The target is the eukaryotic MIP18 family-like domain-containing protein.

Target sequence: MDNPSPKVYVTRARTTGAASRGARGREESREDGRDAFDAREIFEHVRDINDPEHPHSLEALGVVREGDIAVDDSKNRVKVEFTPTVPHCSMATLIGLSIRVRLLRTLPRRFKVDVLIAPGTHTSEKAVNKQLNDKERVAAALENANLLEKVDLCLSGKTAI

Starting binder: SKEERLRRLYAESHRKRDAVYAAFMRALKEVGEEGELRAFTEFLNNFAAAFDEFIRRYKEINQ

Structure prediction before any mutation:
Amino acid sequence: MDNPSPKVYVTRARTTGAASRGARGREESREDGRDAFDAREIFEHVRDINDPEHPHSLEALGVVREGDIAVDDSKNRVKVEFTPTVPHCSMATLIGLSIRVRLLRTLPRRFKVDVLIAPGTHTSEKAVNKQLNDKERVAAALENANLLEKVDLCLSGKTAI
Amino acid sequence: SKEERLRRLYAESHRKRDAVYAAFMRALKEVGEEGELRAFTEFLNNFAAAFDEFIRRYKEINQ
Repeated sequence: MDNPSPKVYVTRARTTGAASRGARGREESREDGRDAFDAREIFEHVRDINDPEHPHSLEALGVVREGDIAVDDSKNRVKVEFTPTVPHCSMATLIGLSIRVRLLRTLPRRFKVDVLIAPGTHTSEKAVNKQLNDKERVAAALENANLLEKVDLCLSGKTAI
Repeated sequence: SKEERLRRLYAESHRKRDAVYAAFMRALKEVGEEGELRAFTEFLNNFAAAFDEFIRRYKEINQ
């Protein structure tokens, strides 16, 4: 059963410099000597995404945590694991797509990003993970206007409710 | 009460979306590789429709 009153966690203060480094644009440049991306910076990009069913951020609901993010900047790899608020959360695909879209829009294009449900935390995690990490499936999802509208709401700081 | 109606709404919506997921998983077992994208697209449409219904009912309870 979905949880209409989920547990809400205290969020951390924002790291000021990290949020500004990943400024968007296809033209985002790399500068010699800049610090490598790490899990904290990736977390700053995704922590304020809103849950589609609750008026809370993914950080506030414990869905994303810095400790569940792995970055290997030298290999251009980012992995984000997320934990649905309940094992039967029916919104896991939408949450995963929202994370993927945010990172596609904010990270340098060199990164290959994996978005996964944290192992053992969802009854359909294998099926959802397959869809979230298949380029054709992600493209089809992002071409679906109705679904993309819901993703954009999660990313906008607004909730559907 | 409003709280009870919300709990019922979330439970009903969860079951409906689970049914959409289950139908998708069954379709994947029946189609070949070329049919998987079509099955996924239909899943997305059904999922979005179920979510739209949840939003409508949520707003009705909170009016």

Every structure and binding effect described here is computed, not measured.

The first variant makes the substitution L44F in the binder's second helix, where leucine rests against target A141 and L147. The predicted outcome for binding is a decline. No reliable pose emerges, so crowding by the larger ring is only a guess. L44 stays.

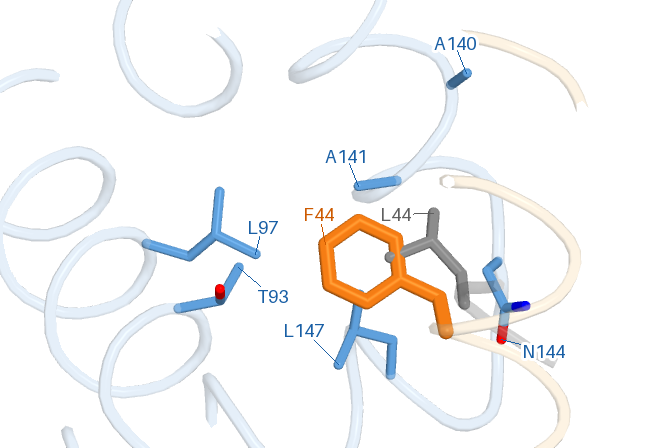
L44F near target A141 and L147, with the old side chain gray, the new one orange and target residues blue. Only one of the repeated predictions is pictured each time, with dashes for its possible hydrogen bonds; only those that persist from model to model count as bonds in the text.

F51Y, on the same helix, changes a ring that touches target P52, M91, K150 and A160. Modelled binding improves over the running best. Tyrosine keeps those contacts except A160 and hydrogen-bonds to the P52 backbone, which probably anchors the ring. Binder F47 also gains target L94. Y51 carries forward.

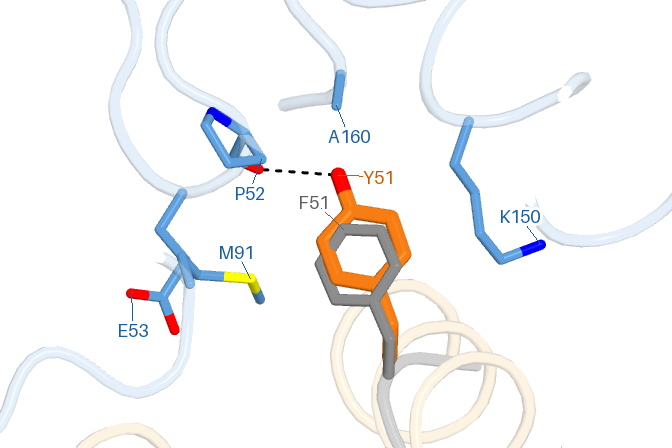
F51Y with target P52, M91, K150 and A160.

For F40Y, where the second-helix phenylalanine lies against target Q131 and R137, the model expects binding to rise. Tyrosine retains both and reaches target A140, while binder L44 gains target N144 and binder Y21 loses target V128. Broader local packing may help in this background, though the hydroxyl has no evident partner. Y40 is kept.

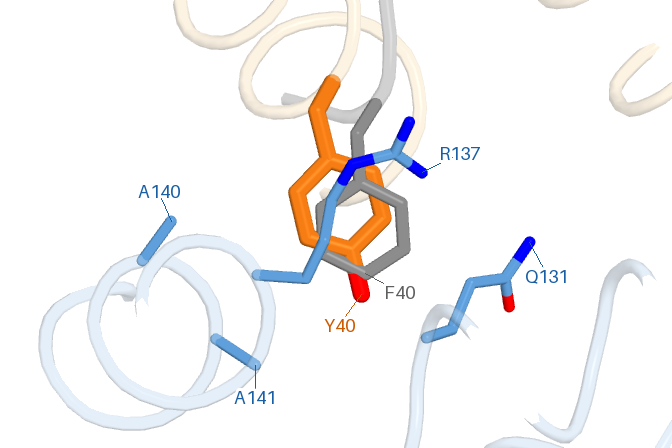
F40Y with target Q131, R137 and A140.

F47N replaces a second-helix ring nestled against target M91, L94 and L147. According to the structural model, it decreases binding. Asparagine only grazes M91 and is probably too short and polar to cover this hydrophobic patch. F47 stays.

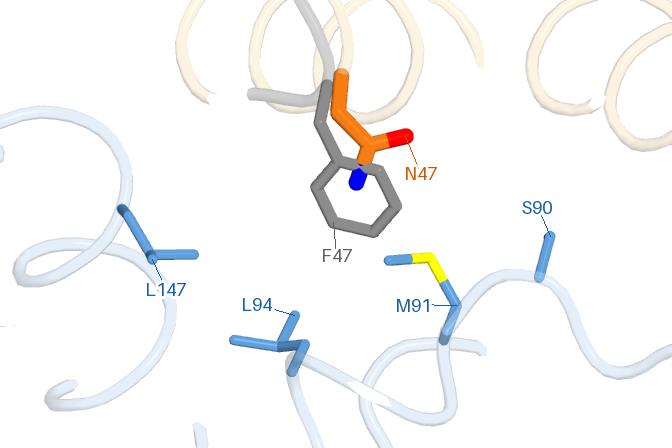
F47N with target M91, L94 and L147.

As for Y51W, the binder's tyrosine contacts target P52, M91 and K150 and hydrogen-bonds to the P52 backbone. The variant is predicted to bind more loosely. Tryptophan preserves all of this and adds target L94 and A160, so the contacts don't explain the decline; its bulk may fit less comfortably. Y51 stays.

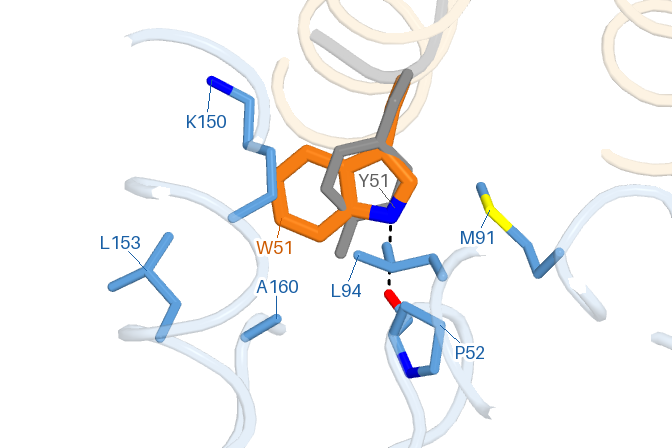
Y51W with target P52, M91, L94 and K150.

Y21D removes a first-helix tyrosine that hydrogen-bonds to target T93. The variant's computed affinity rises above the running best. Aspartate has no consistent target contact in this structure, and binder Y10 loses target D2, leaving the gain unexplained. D21 carries forward.

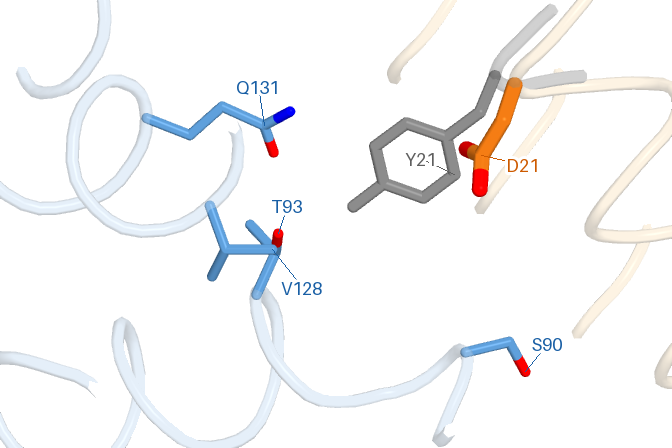
Y21D with target S90, T93 and V128.

F43Q, Y58A and K59G are made together in the second helix. Binder Y58 leans on target I161, while binder F43 and K59 just brush target Q131 and A160, respectively. The predicted outcome is a large decline in binding. The complex has no dependable pose. Lost aromatic packing and glycine's tendency to loosen helices are plausible causes, but no substitution can be blamed individually. None is kept.

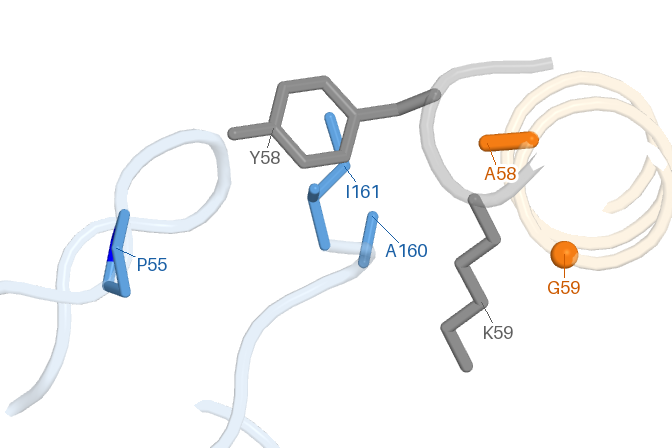
Y58A and K59G with target P55, A160 and I161.

R8E reverses the charge of a first-helix residue with no lasting target contact. Modelled binding holds steady versus the running best. Glutamate finds no partner either, which probably explains the indifference. R8 stays.

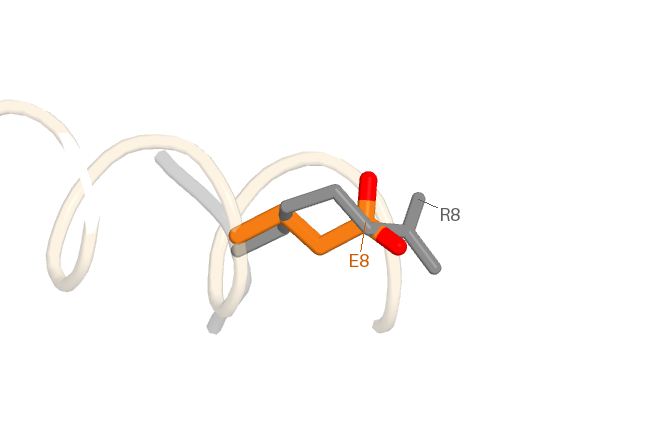
R8E, with no target residue close enough to draw.

For L37R, where the second-helix leucine touches target E136, the model expects binding to hold. Arginine could in principle pair with that glutamate, but it forms no stable contact, suggesting that the leucine's packing contributes little. L37 stays.

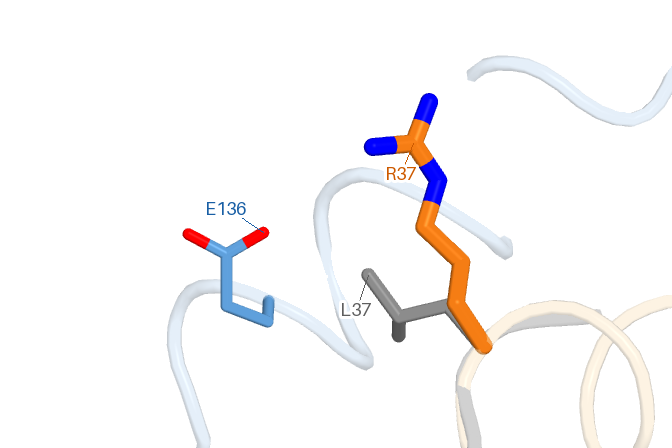
L37R with target E136.

L44E puts a charge where the binder's leucine now meets target A141 and N144. According to the structural model, it sharply decreases binding. Glutamate hydrogen-bonds to target Q131 and lies against A141 and L147. Other contacts appear, including a salt bridge from binder E36 to target K130, while binder Y40 loses target A140. The cost of burying a carboxylate among nonpolar side chains probably outweighs the additions. L44 stays.

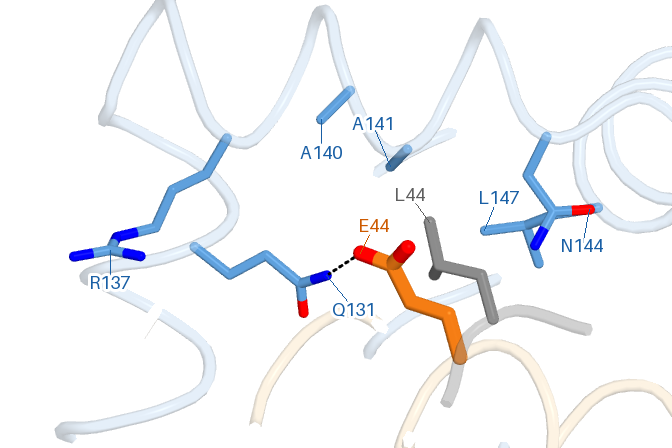
L44E with target Q131, A141, N144 and L147.

Next come M25E, N45E and A48L together. On the binder's first helix, M25 has no persistent contact; on the second, N45 hydrogen-bonds to target N144 and N146, and A48 touches target N146. This variant is predicted to bind much like the running best. Binder E25 skims target A127, E45 keeps only the bond to target N144, and L48 adds target L147. Binder Y10, Y40 and L44 lose some packing, so gains and losses may cancel. The set is not carried forward.

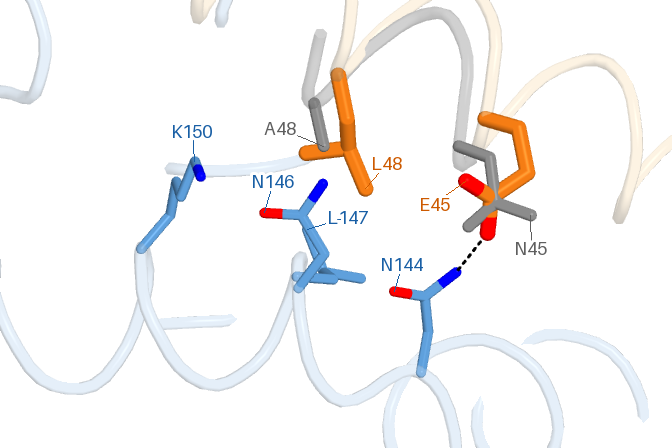
A48L and N45E with target N144, N146 and L147.

Another variant combines R17Y and F24Y in the first helix with A48L. Binder R17 lies against target S90 and M91, F24 grazes target R137, and A48 touches target N146. Predicted affinity climbs above the running best.

Y17 keeps the arginine's packing and hydrogen-bonds to target E53, Y24 brushes target Q131, and L48 adds target L147. Binder H14 also gains a hydrogen bond to target E53, although binder Y40, L44 and F47 each give up some packing. The bonding around E53 is a plausible contributor, but no substitution is isolated. All three are kept.

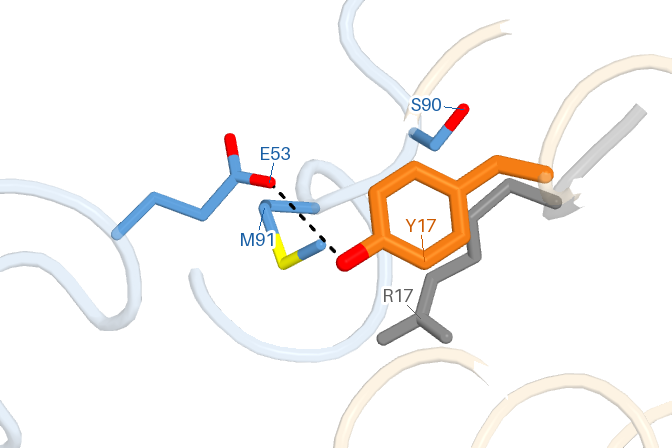
R17Y with target E53, S90 and M91.

Y40F takes the hydroxyl back off the binder ring beside target Q131 and R137. The predicted outcome for binding is essentially no change. Phenylalanine keeps both contacts and adds target A141; binder Y51 gains target L94 and binder I55 loses target A160. Despite the earlier gain from tyrosine, either ring seems adequate in this background. Y40 stays.

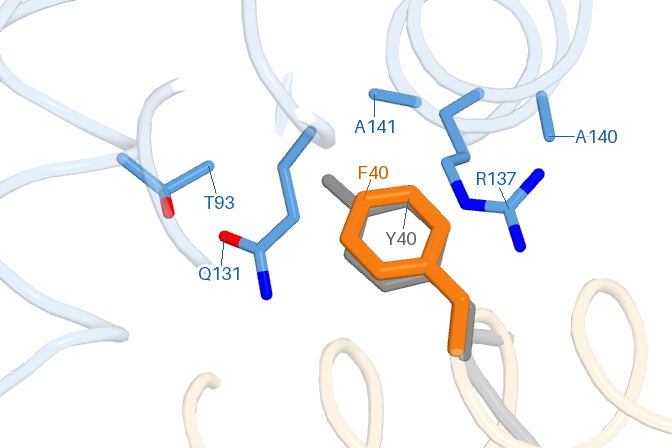
Y40F with target Q131, R137 and A141.

F54Y alters a second-helix ring resting on target E53. Computed binding stays about level with the running best. Tyrosine makes only glancing contact, and binder Y10 and Y17 lose their hydrogen bonds to E53. That cautions against treating those bonds as essential. F54 stays.

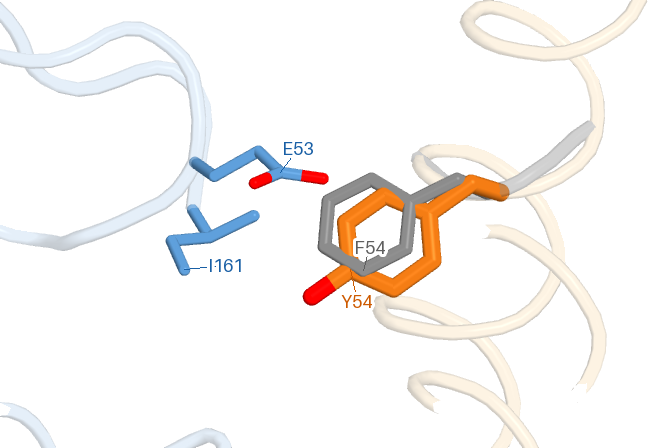
F54Y with target E53 and I161.

For M25Y, where the binder's methionine now just reaches target A127, the model expects binding to rise. Tyrosine settles against target C89 and A127 and hydrogen-bonds to target S124. Binder Y51 gains target L94, and binder I55 shifts from target A160 to K150. A ring with a polar tip likely fills a site that methionine and glutamate only skim. Y25 carries forward.

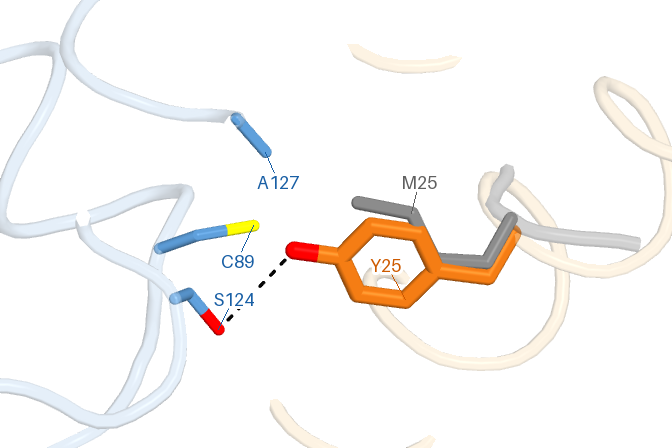
M25Y with target C89, S124 and A127.

D21F replaces a binder aspartate that by now sits against target H88 and C89, hydrogen-bonding to the C89 and S90 backbones and the S90 side chain. According to the structural model, it decreases binding. Phenylalanine merely touches S90, and binder H14 loses its hydrogen bonds to target E53 and H88. A small hydrogen-bond acceptor probably suits this spot better than a ring, consistent with aspartate also beating tyrosine. D21 stays.

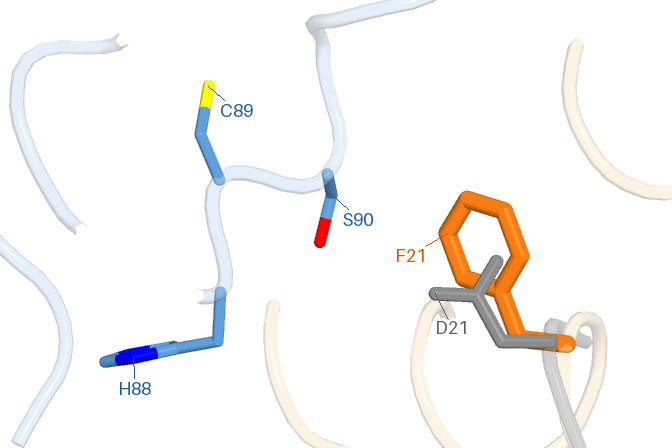
D21F with target H88, C89 and S90.

The best design overall carries R17Y, Y21D, F24Y, M25Y, F40Y, A48L and F51Y. It is predicted to bind far better than the start, with a confidently modelled interface.

Its sequence: SKEERLRRLYAESHRKYDAVDAAYYRALKEVGEEGELRAYTEFLNNFLAAYDEFIRRYKEINQ

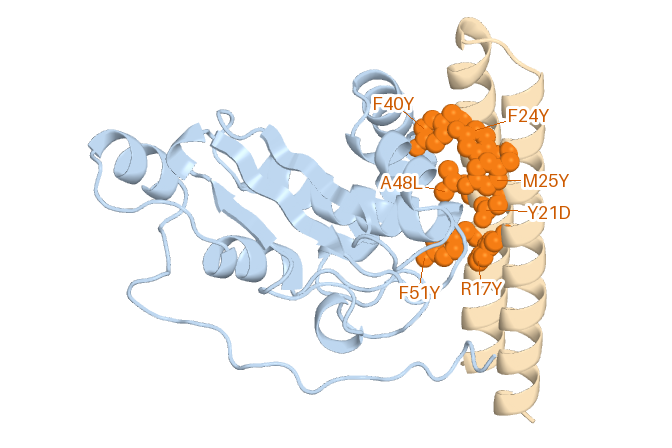
The final complex, with the target pale blue, the binder pale orange and side chains that differ from the start as orange spheres.

For this target, the predictions favor a hydrophobic center on the binder's second helix: leucine at 44 against target A141 and L147, and phenylalanine at 47 against target M91 and L94. Binder position 51 does best with tyrosine, which combines packing with a bond to the target's P52 backbone, while either tyrosine or phenylalanine can serve at 40. Salt bridges flank this center, from binder E36 to target K130 and R137 and from binder D52 to target K150, though no variant tests them directly.

On the first helix, the predictions favor aspartate at 21 facing target C89 and S90, and tyrosine at 25 reaching target S124 and A127. Binder Y17 and Y24, with second-helix L48, are supported only as a group. The predictions argue against a bulky ring or negative charge at 44, a small polar residue at 47, tryptophan at 51, aromatics at 21, and the combination of F43Q, Y58A and K59G.